A helical tyrosine, flanked by an arginine and lying near strand-borne proline and leucine side chains, was the landmark of this site on a GCN5 family acetyltransferase from Pseudomonadota. Every structure and binding outcome described here was computed, not measured.

Target sequence: MPHDTVIRPVQPGDLDALINLIADHAAYERATVDRENLRSALPKHIFGDAVRALILVADRAGDMIGYLSAAREFSTWNAANYLHMDCLYLAPTCRGDGIGGLLMKAAARYAADHDLGWMEWQTPDWNTGAIRFYERLGAVAKSKFRFSVAVKDLSAGEPEPACLDIA

Starting design, an 83-residue minibinder: MKKLINAIDAVNEALEYKSSPEEVYKYFEIWVFLLPEKERKIGEKALREFREKNKKIKDIDEFKKVMRKFLKEFKEYAEELSQ

The starting design had no reliably predicted position on the target. It was the first baseline, meaning the best design so far, from which each variant was made and against which it was judged. All substitutions were in the binder.

As far as predicted binding went, F33R in helix 2 was neutral. Trading an aromatic ring for a positive charge left the binder's placement uncertain, and the baseline stayed.

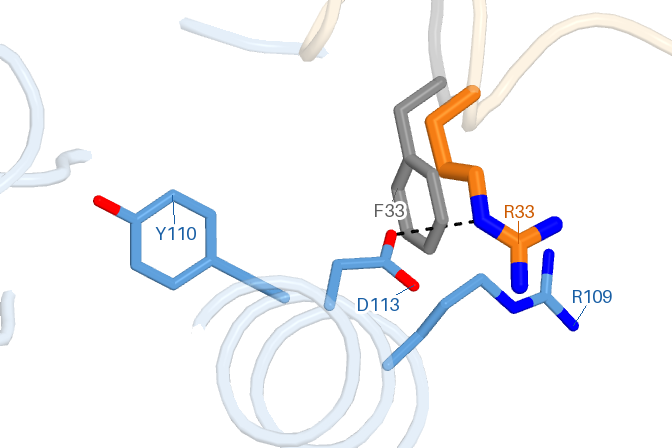
F33R near target R109, Y110 and D113, with the old side chain gray, the new one orange and target residues blue. These views use one predicted model apiece and draw its polar contacts as dashes; some don't hold up in repeat predictions, and the text doesn't count them.

Y17T in helix 1 and F33Y in helix 2 modified the binder together, and its predicted affinity fell. One removed a ring and the other added a hydroxyl, but neither was tested alone, and there was no dependable interface to interpret.

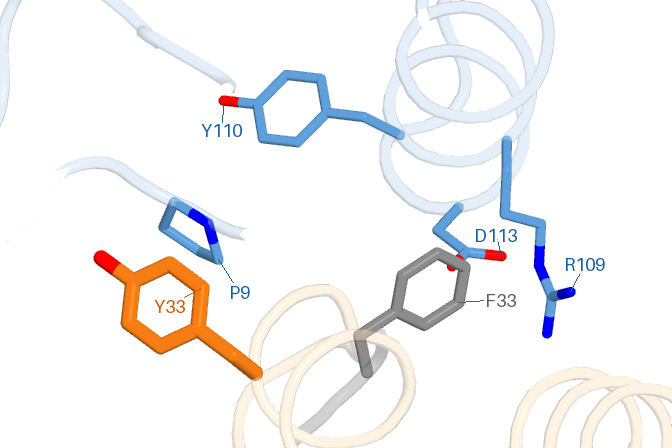
F33Y with target P9, R109, Y110 and D113.

The model output for E23K, a charge reversal in helix 2, was impaired binding. The complex remained uncertain, so contacts could not explain the loss.

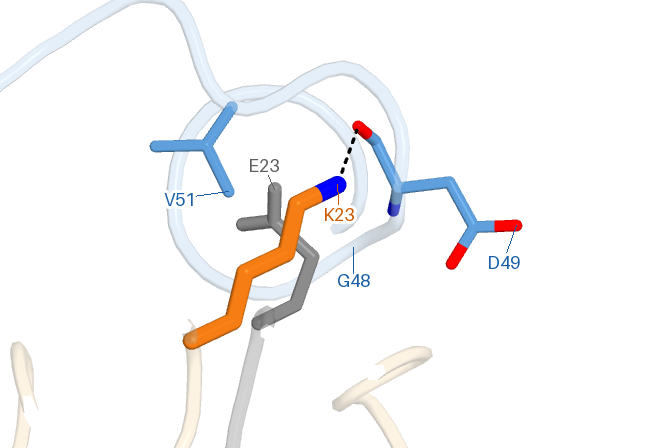
E23K with target G48, D49 and V51.

The short version for Y27F in helix 2 was likely worse binding. The ring lost only its hydroxyl, but without a settled placement no particular hydrogen bond could be implicated.

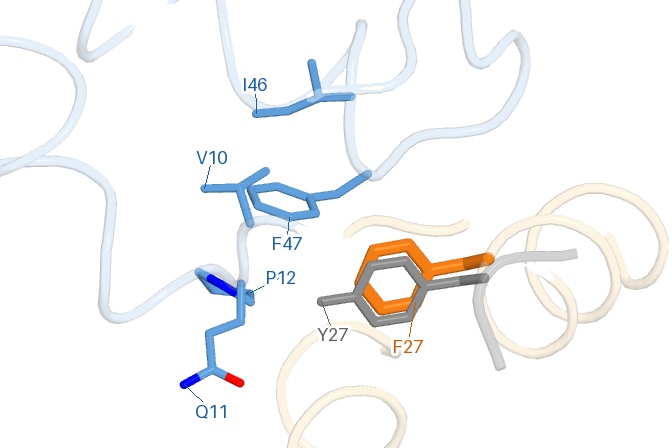
Y27F with target V10, Q11, P12, I46 and F47.

For modelled binding, L35V in the loop after helix 2 was detrimental. The side chain became shorter and branched nearer the backbone, and again no trustworthy contacts were available.

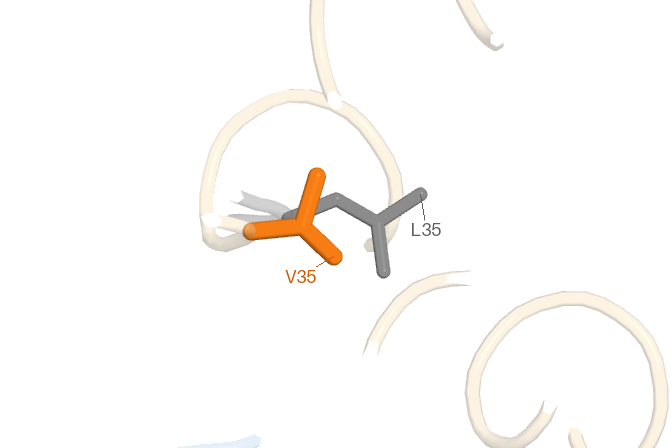
L35V, with no target residue close enough to be drawn.

With W31Q in helix 2, the binder's computed affinity fell. A broad aromatic surface gave way to a polar amide, and the placement stayed unresolved. The starting design remained the baseline.

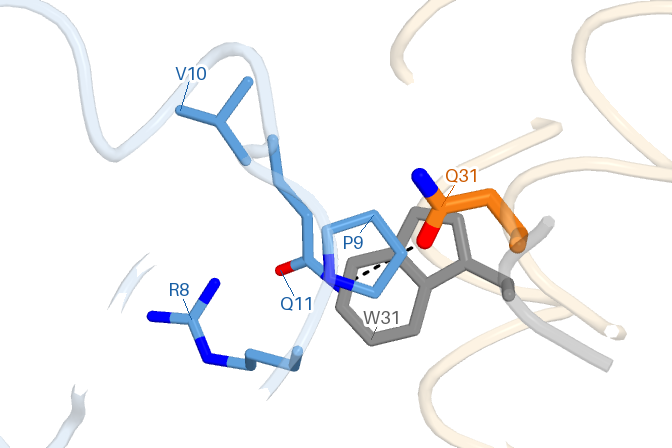
W31Q with target R8, P9, V10 and Q11.

The model output for L34F in helix 2 was greatly improved binding. The binder now took a well-defined position, with F34 against target P9, L56, A106 and Y110. These residues formed a hydrophobic pocket between strands and helix, which a flat ring probably filled better than leucine could. This variant became the baseline.

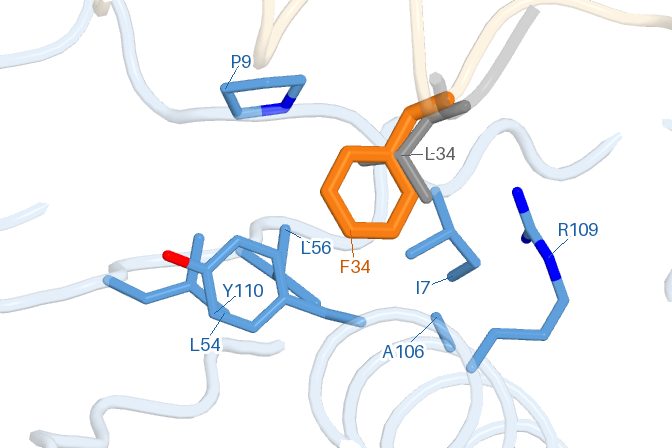
L34F with target residues including P9, L56, A106 and Y110.

In short, Y17N likely meant far worse binding. In the baseline, Y17 reached from helix 1 to target P12, P43 and F47; with asparagine, the binder could no longer be placed reliably. Prolines and phenylalanine make good partners for an aromatic ring, and a small amide presumably could not cover them.

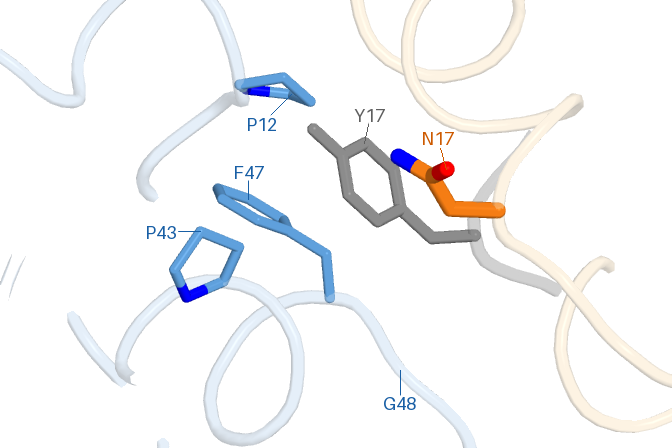
Y17N laid onto the baseline's pose, with target P12, P43, F47 and G48.

As far as predicted binding went, F33K was strongly detrimental. F33 had rested against target R109, Y110 and D113, its backbone hydrogen-bonded to R109. Lysine kept only the D113 contact, and binder F34 lost target Y110, although binder I30 gained it. A positive charge beside the aspartate was apparently a poor exchange for the ring's packing.

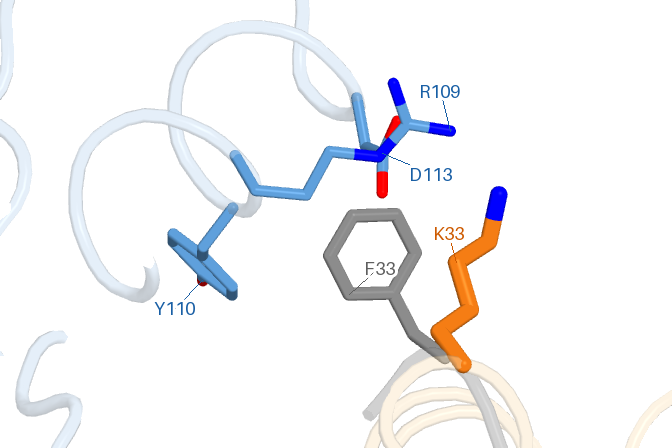
F33K with target R109, Y110 and D113.

E23I modified the binder, and its expected affinity fell. E23 had touched target D49, despite their like charges, and hydrogen-bonded to the backbone of target A50. Isoleucine kept the contact without the repulsion but lost that bond. Binder K18 also lost its bond to the backbone of target G48 while gaining contact with F47. Giving up both bonds with no polar replacement may have outweighed the charge relief.

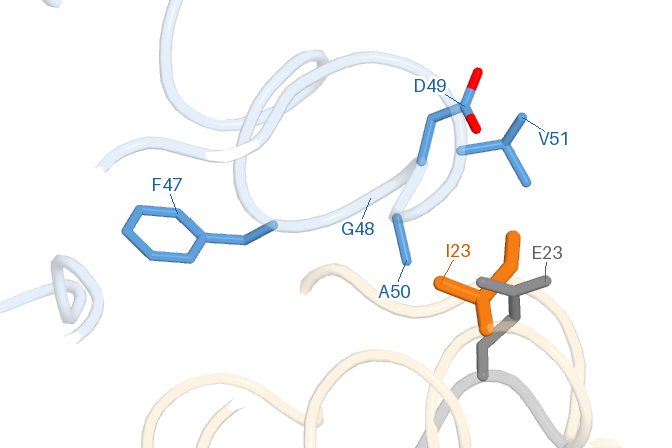
E23I with target F47, G48, D49, A50 and V51.

The model output for K3V with F34Y was severely impaired binding. In helix 1, V3 only grazed target V6, which lysine had lain against. Y34 kept target P9, L56 and A106 and hydrogen-bonded to the A106 backbone, but lost Y110. The hydroxyl may have shifted the ring within its nonpolar pocket, though the two substitutions' effects were not separable.

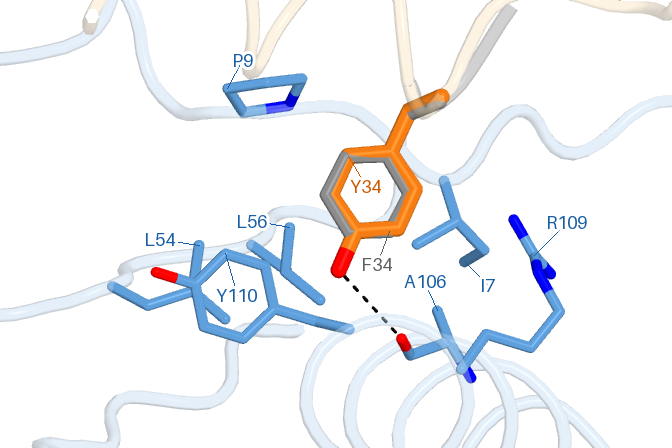
F34Y with target residues including P9, L56, A106 and Y110.

The short version for Y17N with F33R was likely much worse binding. The rings that had met target P12, P43 and F47 on one side and R109, Y110 and D113 on the other were gone, as was any reliable placement. Y17N alone had already caused a large loss, so the share owed to F33R was unclear.

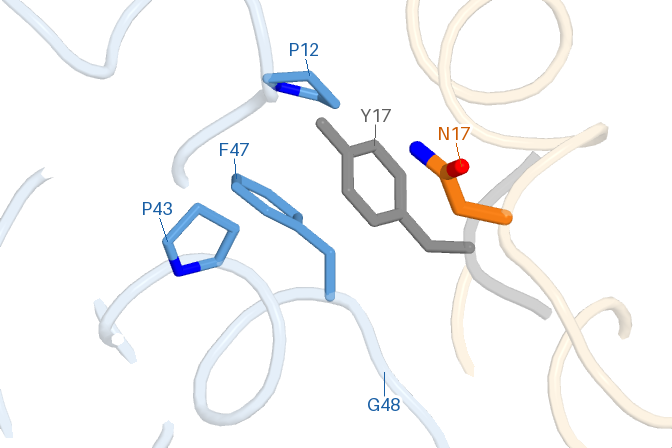
Y17N from the paired variant, laid onto the baseline's pose, with target P12, P43, F47 and G48.

For computed binding, A10R with W31Q was highly detrimental. A10 in helix 1 had sat against target Q11, and W31 had covered target R8, P9 and Q11. The variant had no settled position. Crowding by arginine, loss of the tryptophan's broad face, or both could have been responsible.

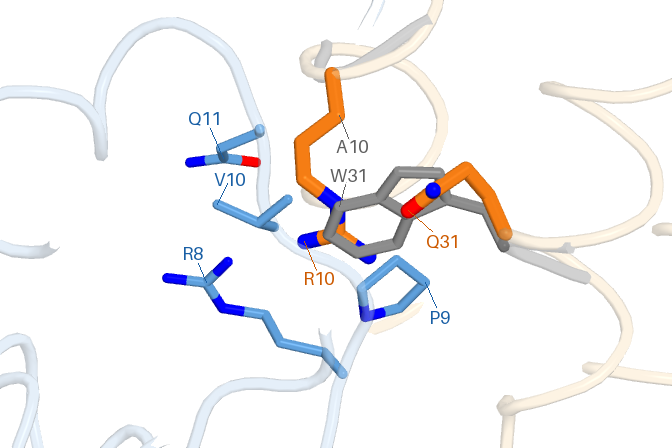
W31Q and A10R laid onto the baseline's pose, with target R8, P9, V10 and Q11.

With I30L in helix 2, the binder's predicted affinity rose. Isoleucine had reached only target P9, whereas leucine also met L54 and Y110, and binder K18 gained contact with target F47. Moving the branch farther from the backbone probably let the same volume fit the hydrophobic surface better. I30L joined L34F in the baseline.

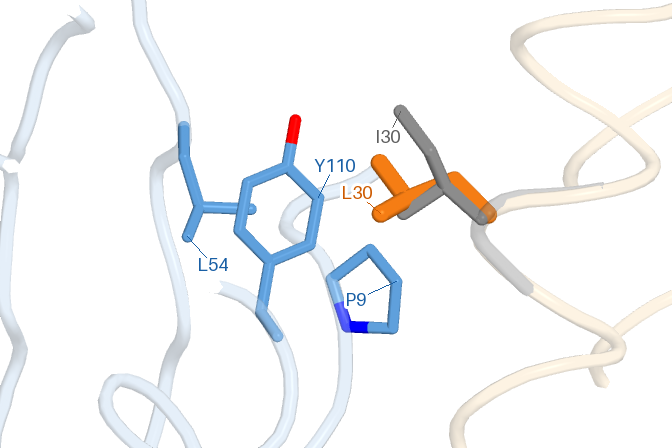
I30L with target P9, L54 and Y110.

The model output for L30F was greatly impaired binding. The ring kept target P9, L54 and Y110 and added L56, while binder E23 lost its bond to the backbone of target A50. These contacts did not readily explain so large a drop. Possibly a second ring beside binder F34 overfilled the pocket and nudged helix 2.

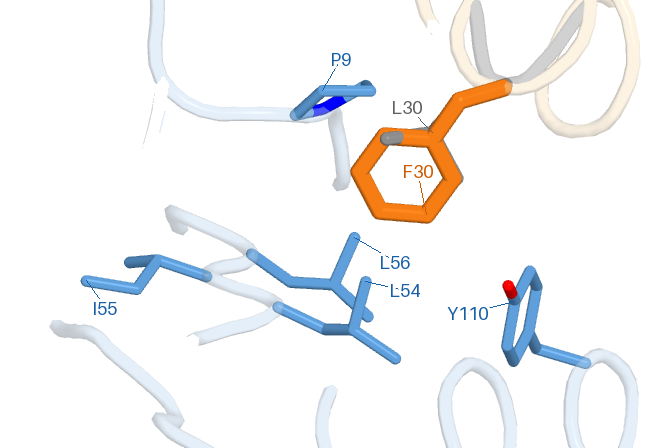
L30F with target P9, L54, I55, L56 and Y110.

In short, K3Q with E23G likely meant better binding. Q3 preserved the contact with target V6. G23 gave up the bond to target A50 and only brushed D49, but the like-charge pairing was gone, and binder S20 gained backbone and side-chain hydrogen bonds to D49. Glycine may have let that loop approach in a way isoleucine had not, although neither substitution was isolated. Both were carried forward.

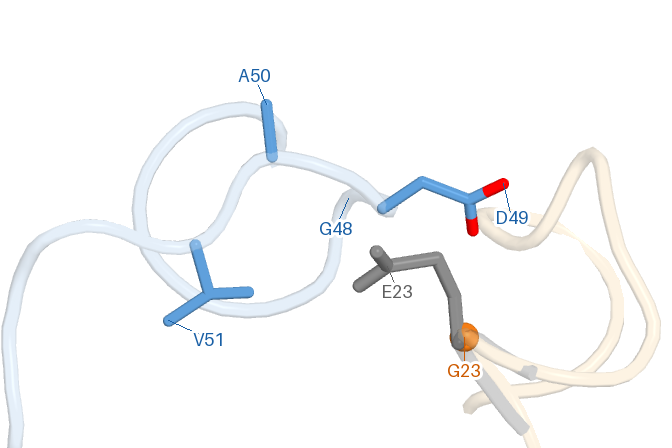
E23G with target G48, D49, A50 and V51.

The best design overall carried K3Q, E23G, I30L and L34F. It had a confidently modelled interface and was predicted to bind far better than the start.

Final sequence: MKQLINAIDAVNEALEYKSSPEGVYKYFELWVFFLPEKERKIGEKALREFREKNKKIKDIDEFKKVMRKFLKEFKEYAEELSQ

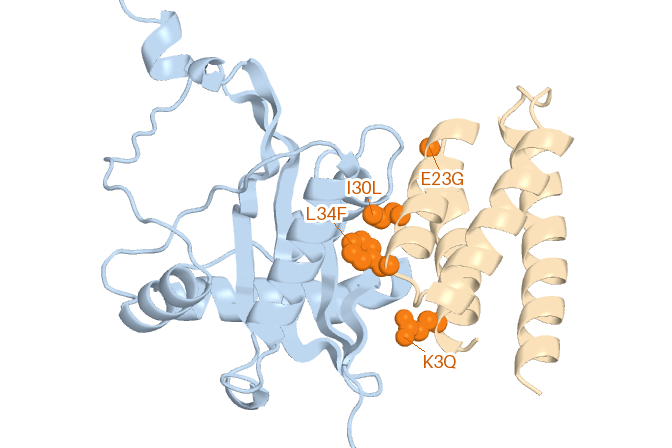
The whole final complex, with the target pale blue, the binder pale orange and side chains that differ from the start as orange spheres.

The predictions favored a closely fitted hydrophobic face on binder helix 2: phenylalanine at 34 in the pocket of target P9, L56, A106 and Y110, leucine at 30 reaching L54 and Y110, and phenylalanine at 33 across R109, Y110 and D113. On helix 1 they favored tyrosine at 17 against target P12, P43 and F47. Binder W31 over target R8, P9 and Q11, and binder Y27 bonded to the target V10 backbone, also looked worth keeping, on less direct evidence. Target D49 appeared best served by neutral hydrogen-bond donors, the binder's loop serines S19 and S20, with glycine at 23, a choice tested only alongside glutamine at 3.

The predictions disfavored small polar replacements for the rings at 17 and 31, lysine at 33, phenylalanine at 30, and isoleucine or lysine at 23. Tyrosine at 34 and arginine at 10 were suspect, though seen only in paired substitutions. Around target Y110, side-chain shape appeared to matter more than added bulk or an extra hydrogen bond.